Nanobody variants against a bacterial MoaD/ThiS family protein

The nanobody covered a patch of strands and adjoining loops on a bacterial MoaD/ThiS family protein, where aromatic and aliphatic side chains lay beside charged ones. All structures and changes in binding described here were computed, not measured.

Target sequence: MNLTVFYFGLLAERRGLSEERLTTSATTPAALYAELDARHGLGLATSDFRAAVNDEFVAWDHPLSENDSVALLPPMSGG

Starting nanobody: QVQLQESGGGLVQAGGSLRLSCAASGRTSSFPTTGWFRQAPGKEREFVTAISRISGRTNYADSVKGRFTISRDNAKNTAYLQMNSLKPEDTAVYYCAGVFLLNAWKVEEYRYWGQGTQVTVSS

In silico complex, binder last:
């Protein structure tokens, strides 16, 4: 599965970039993050931030599709 | 910390054009949503336009559709507002803003603000 991943906040700092295209066997944001955390040492638990797919916040078990844009965002201030 | 800095404001004749820039600097200076707002004297700050870094989706206030265009250069962490066919009622202080939200079109949703740049459109 080919995806584009966007990193925001502390995750962008830890990854060292804001955006990358990648190929993965992950089918959910949770599986994708586990792979990225293992590969790059991101070091945050999923309870500490949010996932979005194609401009929409989603559950961590939301199914991913080919060419999805997956974003990893810090918690909302005040929300 | 993140800082937003607007530039490109000034005085222009009606029918003219200006291009505003919003440079983001500091750690974690990338926002999923970047917007432009404006405030005329005696009025509340109002939404002008916003763009998603993720999809490039844009939203425009009805009063500026077809005349204003938002864009971004992600490598420079800079957003732009191209303002064409300017009218005296476009006179305002223009603010760049950012937020860690999606589809944010309201002033109260934005958390990070620039200092503003004055745009004055003369008749």
């Amino acid at each position: 599965m080919n995806l584009t991943v966007f990193y925001f906040g502390l995750l962008a700092e830890r990854r060292g970039l804001s955006e990358e295209r990648l190929t993965t066997s992950a089918t959910t944001p949770a599986a994708l993050y586990a792979e990225l955390d293992a590969r790059h040492g991101l070091g945050l638990a999923t309870s500490d931030f949010r996932a979005a797919v194609n401009d929409e916040f989603v559950a961590w078990d939301h199914p991913l599709s080919e060419n999805d844009s997956v974003a990893l965002l810090p918690p909302m201030s005040g929300g | 910390q993140v800082q937003l800095q607007e530039s490109g404001g000034g005085l222009v004749q009606a029918g003219g054009s200006l291009r505003l820039s919003c440079a983001a600097s500091g750690r974690t200076s990338s926002f999923p949503t970047t917007g432009w707002f404006r405030q005329a004297p005696g009025k509340e700050r109002e939404f002008v336009t916003a763009i998603s870094r993720i999809s490039g989706r844009t939203n425009y206030a009805d009063s500026v559709k077809g005349r204003f265009t938002i864009s971004r250069d992600n490598a420079k962490n800079t957003a732009y507002l191209q303002m064409n066919s300017l009218k005296p009622e476009d006179t305002a202080v223009y603010y760049c803003a950012g937020v860690f939200l999606l589809n944010a079109w309201k002033v109260e949703e934005y958390r990070y603000w620039g200092q503003g740049t004055q745009v004055t459109v003369s008749s």

Numbering runs sequentially along each chain, not by an antibody scheme. All mutations were in the binder, and each variant was made from, and compared with, the best design so far.

1. S30D and L101E changed a CDR1 serine that grazed target F8 and S18 and a CDR3 leucine that packed on target M76. The pair was predicted to benefit binding and was carried forward. D30 hydrogen-bonded to target S18, and E101 formed a salt bridge with target R50. Either new polar contact could explain the gain.

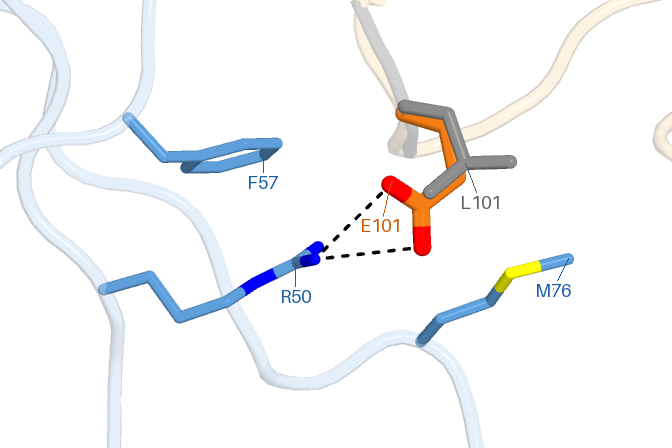
L101E with target R50, F57 and M76, showing the old side chain in gray, the new in orange and target residues in blue. Throughout, dashed lines are the polar contacts of just the one model drawn; the text goes by what most predictions agree on, which may be fewer bonds.

2. F100Y, L102V and R111L altered CDR3. F100 had packed on target F8, G9 and P74, with a backbone hydrogen bond to R50; L102 had packed on target D55, E56, F57 and L73; R111 had no steady contact. Once these were made, the modelled interaction was undermined. Y100 kept all but the G9 contact, while V102 no longer reached target E56 or L73. Lost packing may have outweighed a new hydrogen bond from binder R53 to target S18.

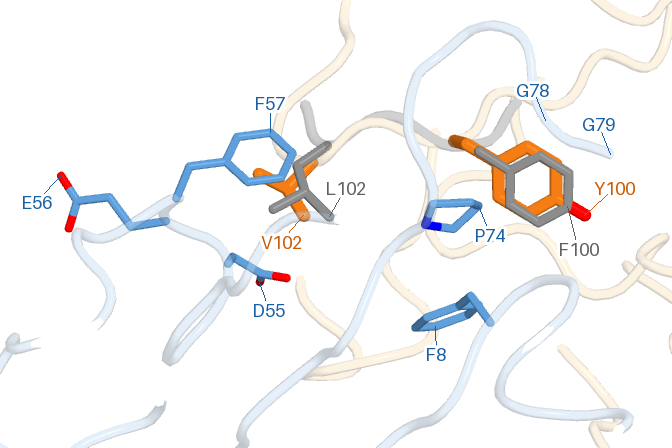
F100Y and L102V with target F8, D55, E56, F57 and P74.

3. P32L, S55I and N103Q replaced a proline resting on target F8 and L73 and residues hydrogen-bonded to target D55 and its backbone, respectively. The model suggested that they left affinity far lower. L32 and Q103 kept their contacts, but I55, lacking a hydroxyl, could only pack. Binder I54 and F100 also lost target F8, perhaps because the loops shifted.

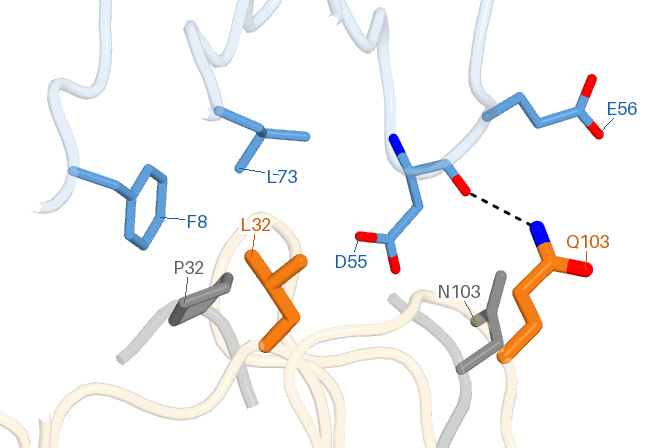
P32L and N103Q with target F8, D55, E56 and L73.

4. F100P, E101G and L102W replaced the CDR3 stretch that touched target F8, R50 and F57, among others. By the model's reckoning, this variant was a much weaker binder. It had no reliable pose. Proline and glycine may have reshaped the loop, and glycine could not form the salt bridge.

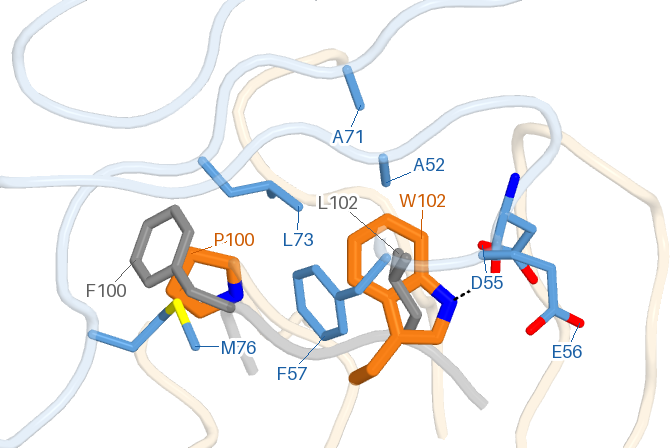
L102W and F100P with target D55, F57, L73 and M76.

5. D30Q, S55T and R111Y changed residues hydrogen-bonded to target S18 and D55, respectively, and an arginine with no steady contact. Taken together, they appeared to favor binding in the model and were carried forward. T55 kept the hydrogen bond and added packing on target N54 and D55, plausibly through its extra methyl group. Q30 and Y111 only brushed the target, and a salt bridge from binder R53 to target E19 was lost. No mutation could be credited alone.

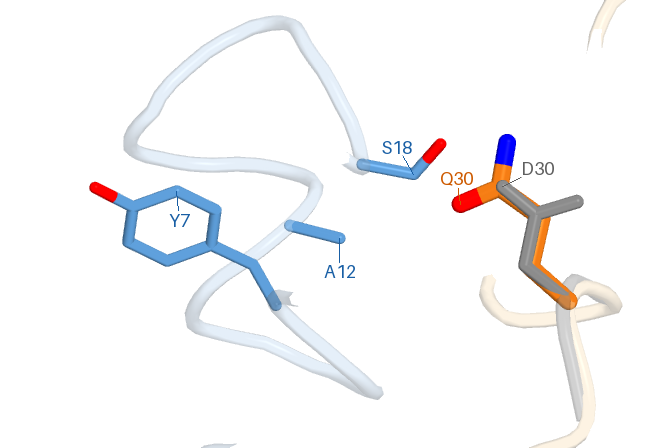
D30Q with target Y7, A12 and S18.

6. R53S, L102E and Y111F changed the arginine on target F8, the leucine spanning target D55 to F57 and L73, and the tyrosine grazing target S77. The set was predicted to be highly detrimental to binding. No dependable pose emerged. A glutamate beside target D55 and E56 would probably be repelled.

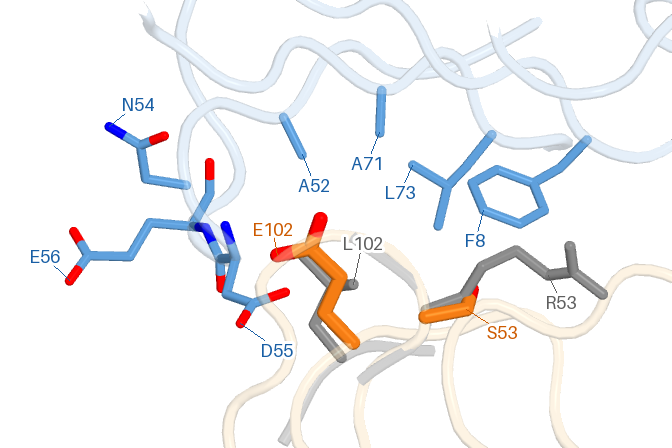
L102E and R53S, laid onto the earlier design's pose, with target F8, D55, E56 and L73.

7. I54T, E101G and N103G replaced an isoleucine on target F6, F8 and A71, the partner of target R50, and an asparagine bonded to the backbone of target D55. With these in place, the predicted interaction was severely weakened. T54 traded target A71 for a hydrogen bond to D55. The glycines lost their predecessors' polar contacts, and binder F100 lost target F8 and R50, suggesting a loosened CDR3.

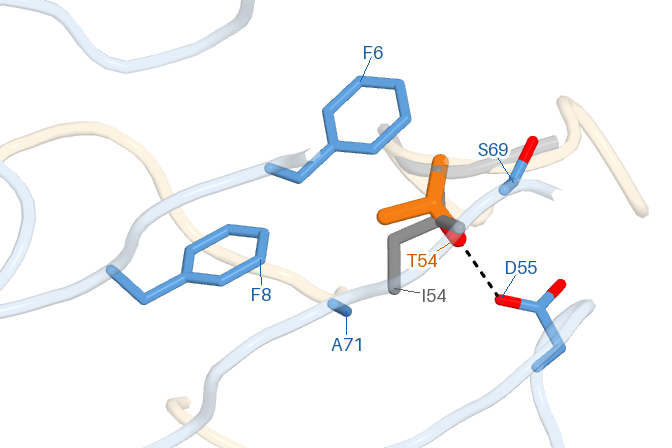
I54T with target F6, F8, D55 and A71.

8. F31Y and R53L changed residues that, respectively, grazed and packed on target F8. The model put affinity lower than before. Y31 still only grazed F8, and L53 packed on target F6 as well as F8. At target G9, binder S29 and F100 made contact in place of T28. These contacts did not explain the decline.

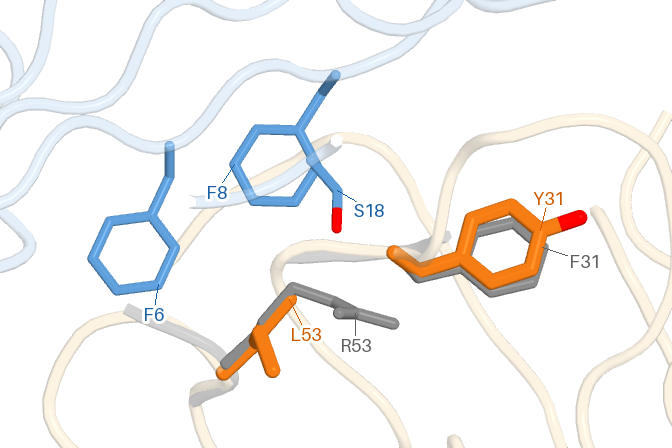
R53L and F31Y with target F6, F8 and S18.

9. P32Y and F100L replaced residues that both packed on target F8, with P32 also on L73 and F100 on P74. The variant was computed to be a far weaker binder. Y32 added hydrogen bonds to target D55, but L100 lost target P74 and the backbone bond to R50. Binder L102 also left target L73, possibly crowded out by the tyrosine.

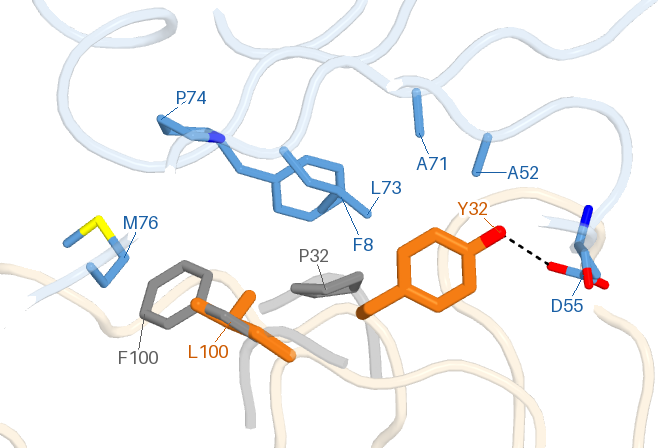
P32Y and F100L with target F8, D55, L73, P74 and M76.

10. P32V and L102F changed the residues that shared target L73. As a pair, they appeared to disfavor binding in the prediction. V32 touched only target F8, while F102 packed on target A52, D55 and F57. Neither reached L73, and binder F100 lost target F8 and R50, so the hydrophobic center probably fitted less well.

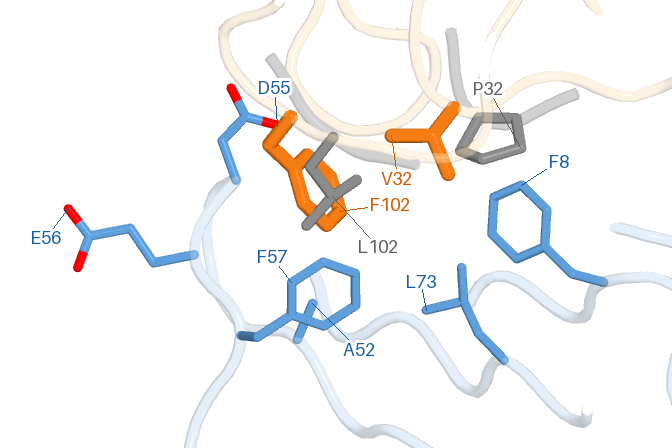
L102F and P32V with target F8, A52, D55, F57 and L73.

11. S52P, T55Y and Y111I replaced the CDR2 hydroxyls bonded to target D55 and the tyrosine near target S77. The model rated them very damaging to binding. P52 made no steady contact, Y55 hydrogen-bonded to target N54 and S69 instead, and I111 remained marginal. Binder N103 also lost its bond to the D55 backbone, so dismantling the network around that aspartate was a likely cause.

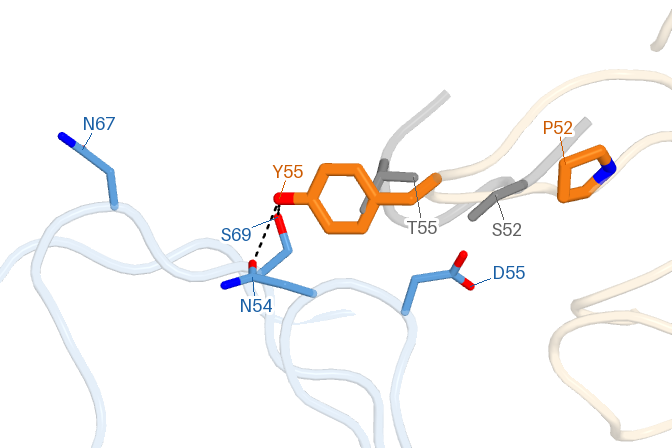
T55Y and S52P with target N54, D55 and S69.

12. T28N, L102F and Y111H changed a threonine on target G9 and E13, the leucine by target F57 and L73, and the tyrosine near target S77. Afterward, the predicted interaction was about as strong as in the best design so far, which was retained. N28 and H111 made only glancing contacts. This time F102 kept target L73 while adding A52, and binder I54 gained a backbone bond to target S69. These may have offset binder F100's lost packing on target F8 and P74.

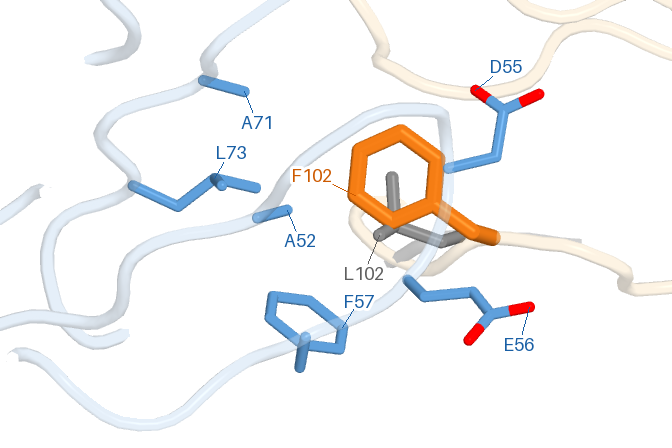
L102F with target A52, D55, F57 and L73.

13. T28A, I54V and F100I shrank side chains that packed on target G9 and E13, on F6, F8 and A71, and on F8 and P74, respectively. The model suggested that affinity fell. V54 kept the isoleucine's partners, but A28 had no steady contact and I100 held only target P74. Binder L102 also lost target E56 and L73. Thinner packing was a plausible reason.

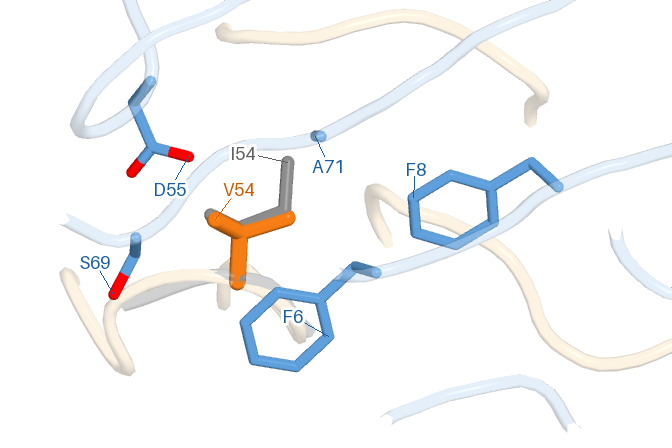
I54V with target F6, F8 and A71.

14. R53E, I54E and E101G changed CDR2 residues lying on target F8 and the partner of target R50. By the model's estimate, the variant bound much more weakly. Its pose was uncertain. The new carboxylates would have faced aromatic rings near acidic target D55, probably a poor match, and the salt bridge was no longer possible.

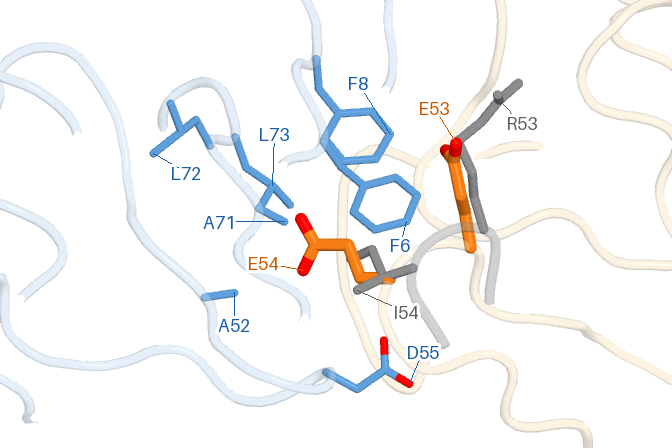
I54E and R53E, laid onto the earlier design's pose, with target F6, F8, D55 and A71.

15. F100M, L102N and Y111D replaced the ring on target F8 and P74, the leucine by target F57 and L73, and the tyrosine near target S77. Together they appeared strongly unfavorable for modelled binding. M100 packed on target F8 and M76 without the bond to R50, N102 touched only target D55, and D111 had no steady contact. Asparagine was probably too polar to stand in for leucine.

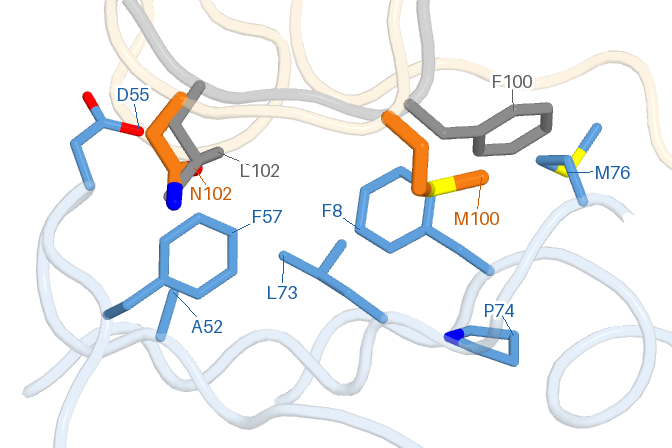
F100M and L102N with target F8, D55, F57, L73 and M76.

16. T28N, F100T and N103Y changed residues touching target G9 and E13, target F8, P74 and R50, and the backbone of target D55, respectively. They were predicted to harm binding greatly. N28 kept G9 and Y103 kept the hydrogen bond, but T100 touched only target M76. Losing the phenylalanine's contacts seemed the likeliest cause.

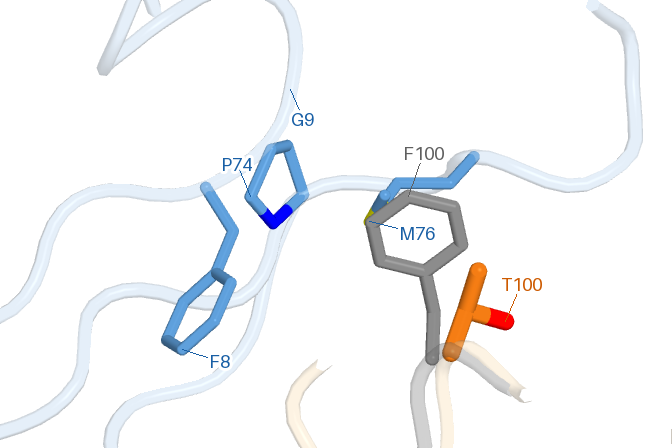
F100T with target F8, P74 and M76.

17. P32H, R53K and E101S altered residues packed on target F8 and the glutamate paired with target R50. With them, the computed interaction was badly undermined. The model could not place the binder with confidence. Serine could not replace the charge, and histidine may have fitted poorly against target F8 and L73.

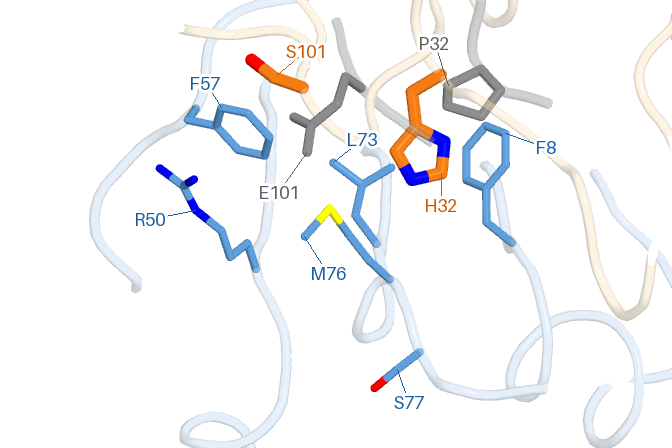
P32H and E101S with target F8, R50 and L73.

18. V99T and L102K changed a valine with no steady contact and the leucine on target D55, E56, F57 and L73. The model indicated much lower affinity and gave no trustworthy pose. Despite the acidic neighbors, lysine's charge may have been ill suited to target F57 and L73, though V99T could also have disturbed the loop.

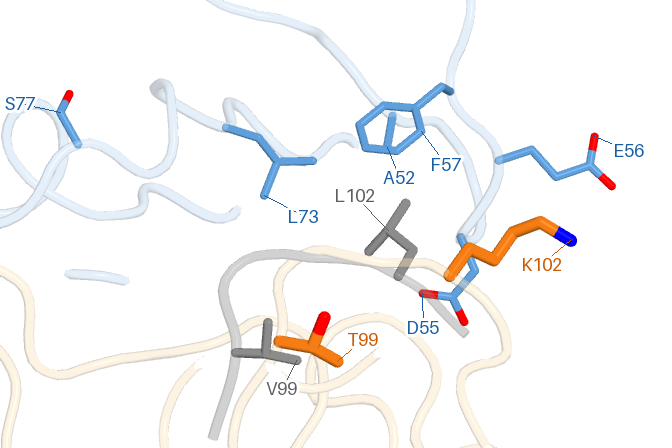
L102K and V99T with target D55, E56, F57 and L73.

19. I54K and T55P replaced the isoleucine on target F6, F8 and A71 and the threonine bonded to target D55. The variant was predicted to be a far poorer binder, and its pose was unresolved. Lysine would have brought charge to a hydrophobic patch, while proline removed the hydroxyl and may have distorted CDR2.

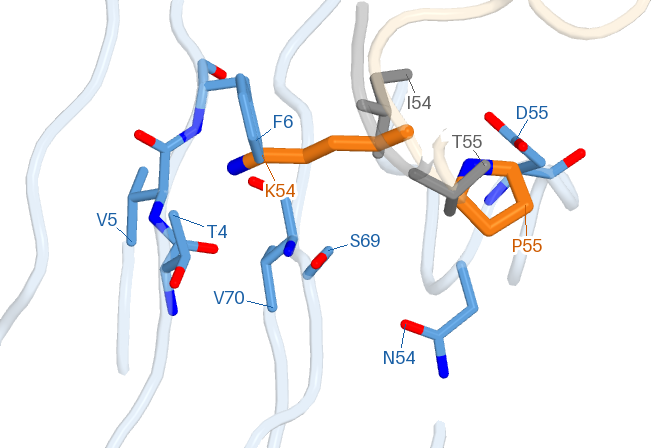
I54K and T55P, laid onto the earlier design's pose, with target F6, N54, D55 and S69.

The best design overall was variant 5, which differed from the start by S30Q, S55T, L101E and R111Y. It had a confidently modelled interface and was predicted to bind far better than the starting nanobody.

Final sequence: QVQLQESGGGLVQAGGSLRLSCAASGRTSQFPTTGWFRQAPGKEREFVTAISRITGRTNYADSVKGRFTISRDNAKNTAYLQMNSLKPEDTAVYYCAGVFELNAWKVEEYYYWGQGTQVTVSS

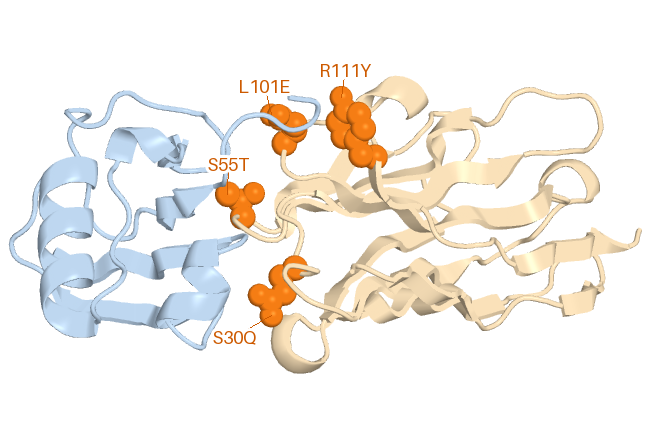
The final complex, with the target in pale blue, the binder in pale orange and side chains that differ from the start as orange spheres.

The predictions favored hydrophobic packing surrounded by matched polar contacts, although mutations always came in groups, so single-position preferences remained inferences. Target F6, F8, A71, L73 and P74 were best covered by binder P32, the stem of R53, aliphatic I54 and aromatic F100. Binder position 102 suited a sizeable hydrophobe reaching target F57 and L73: leucine or, in one context, phenylalanine.

Target D55 was best served by small hydroxyl side chains at binder 52 and 55, a salt bridge from binder R57, and a hydrogen bond from binder N103 to its backbone. Target R50 paired with binder E101 and the backbone of F100. At the edge, binder R27 formed a salt bridge with target E13 and T28 packed on target G9 and E13, while binder 30 and 111 made little contact.

The predictions argued against charged residues at binder 54, polar or charged ones at 102, replacing P32 or F100, removing the acid at 101, and introducing proline or glycine into the contacting parts of CDR2 and CDR3.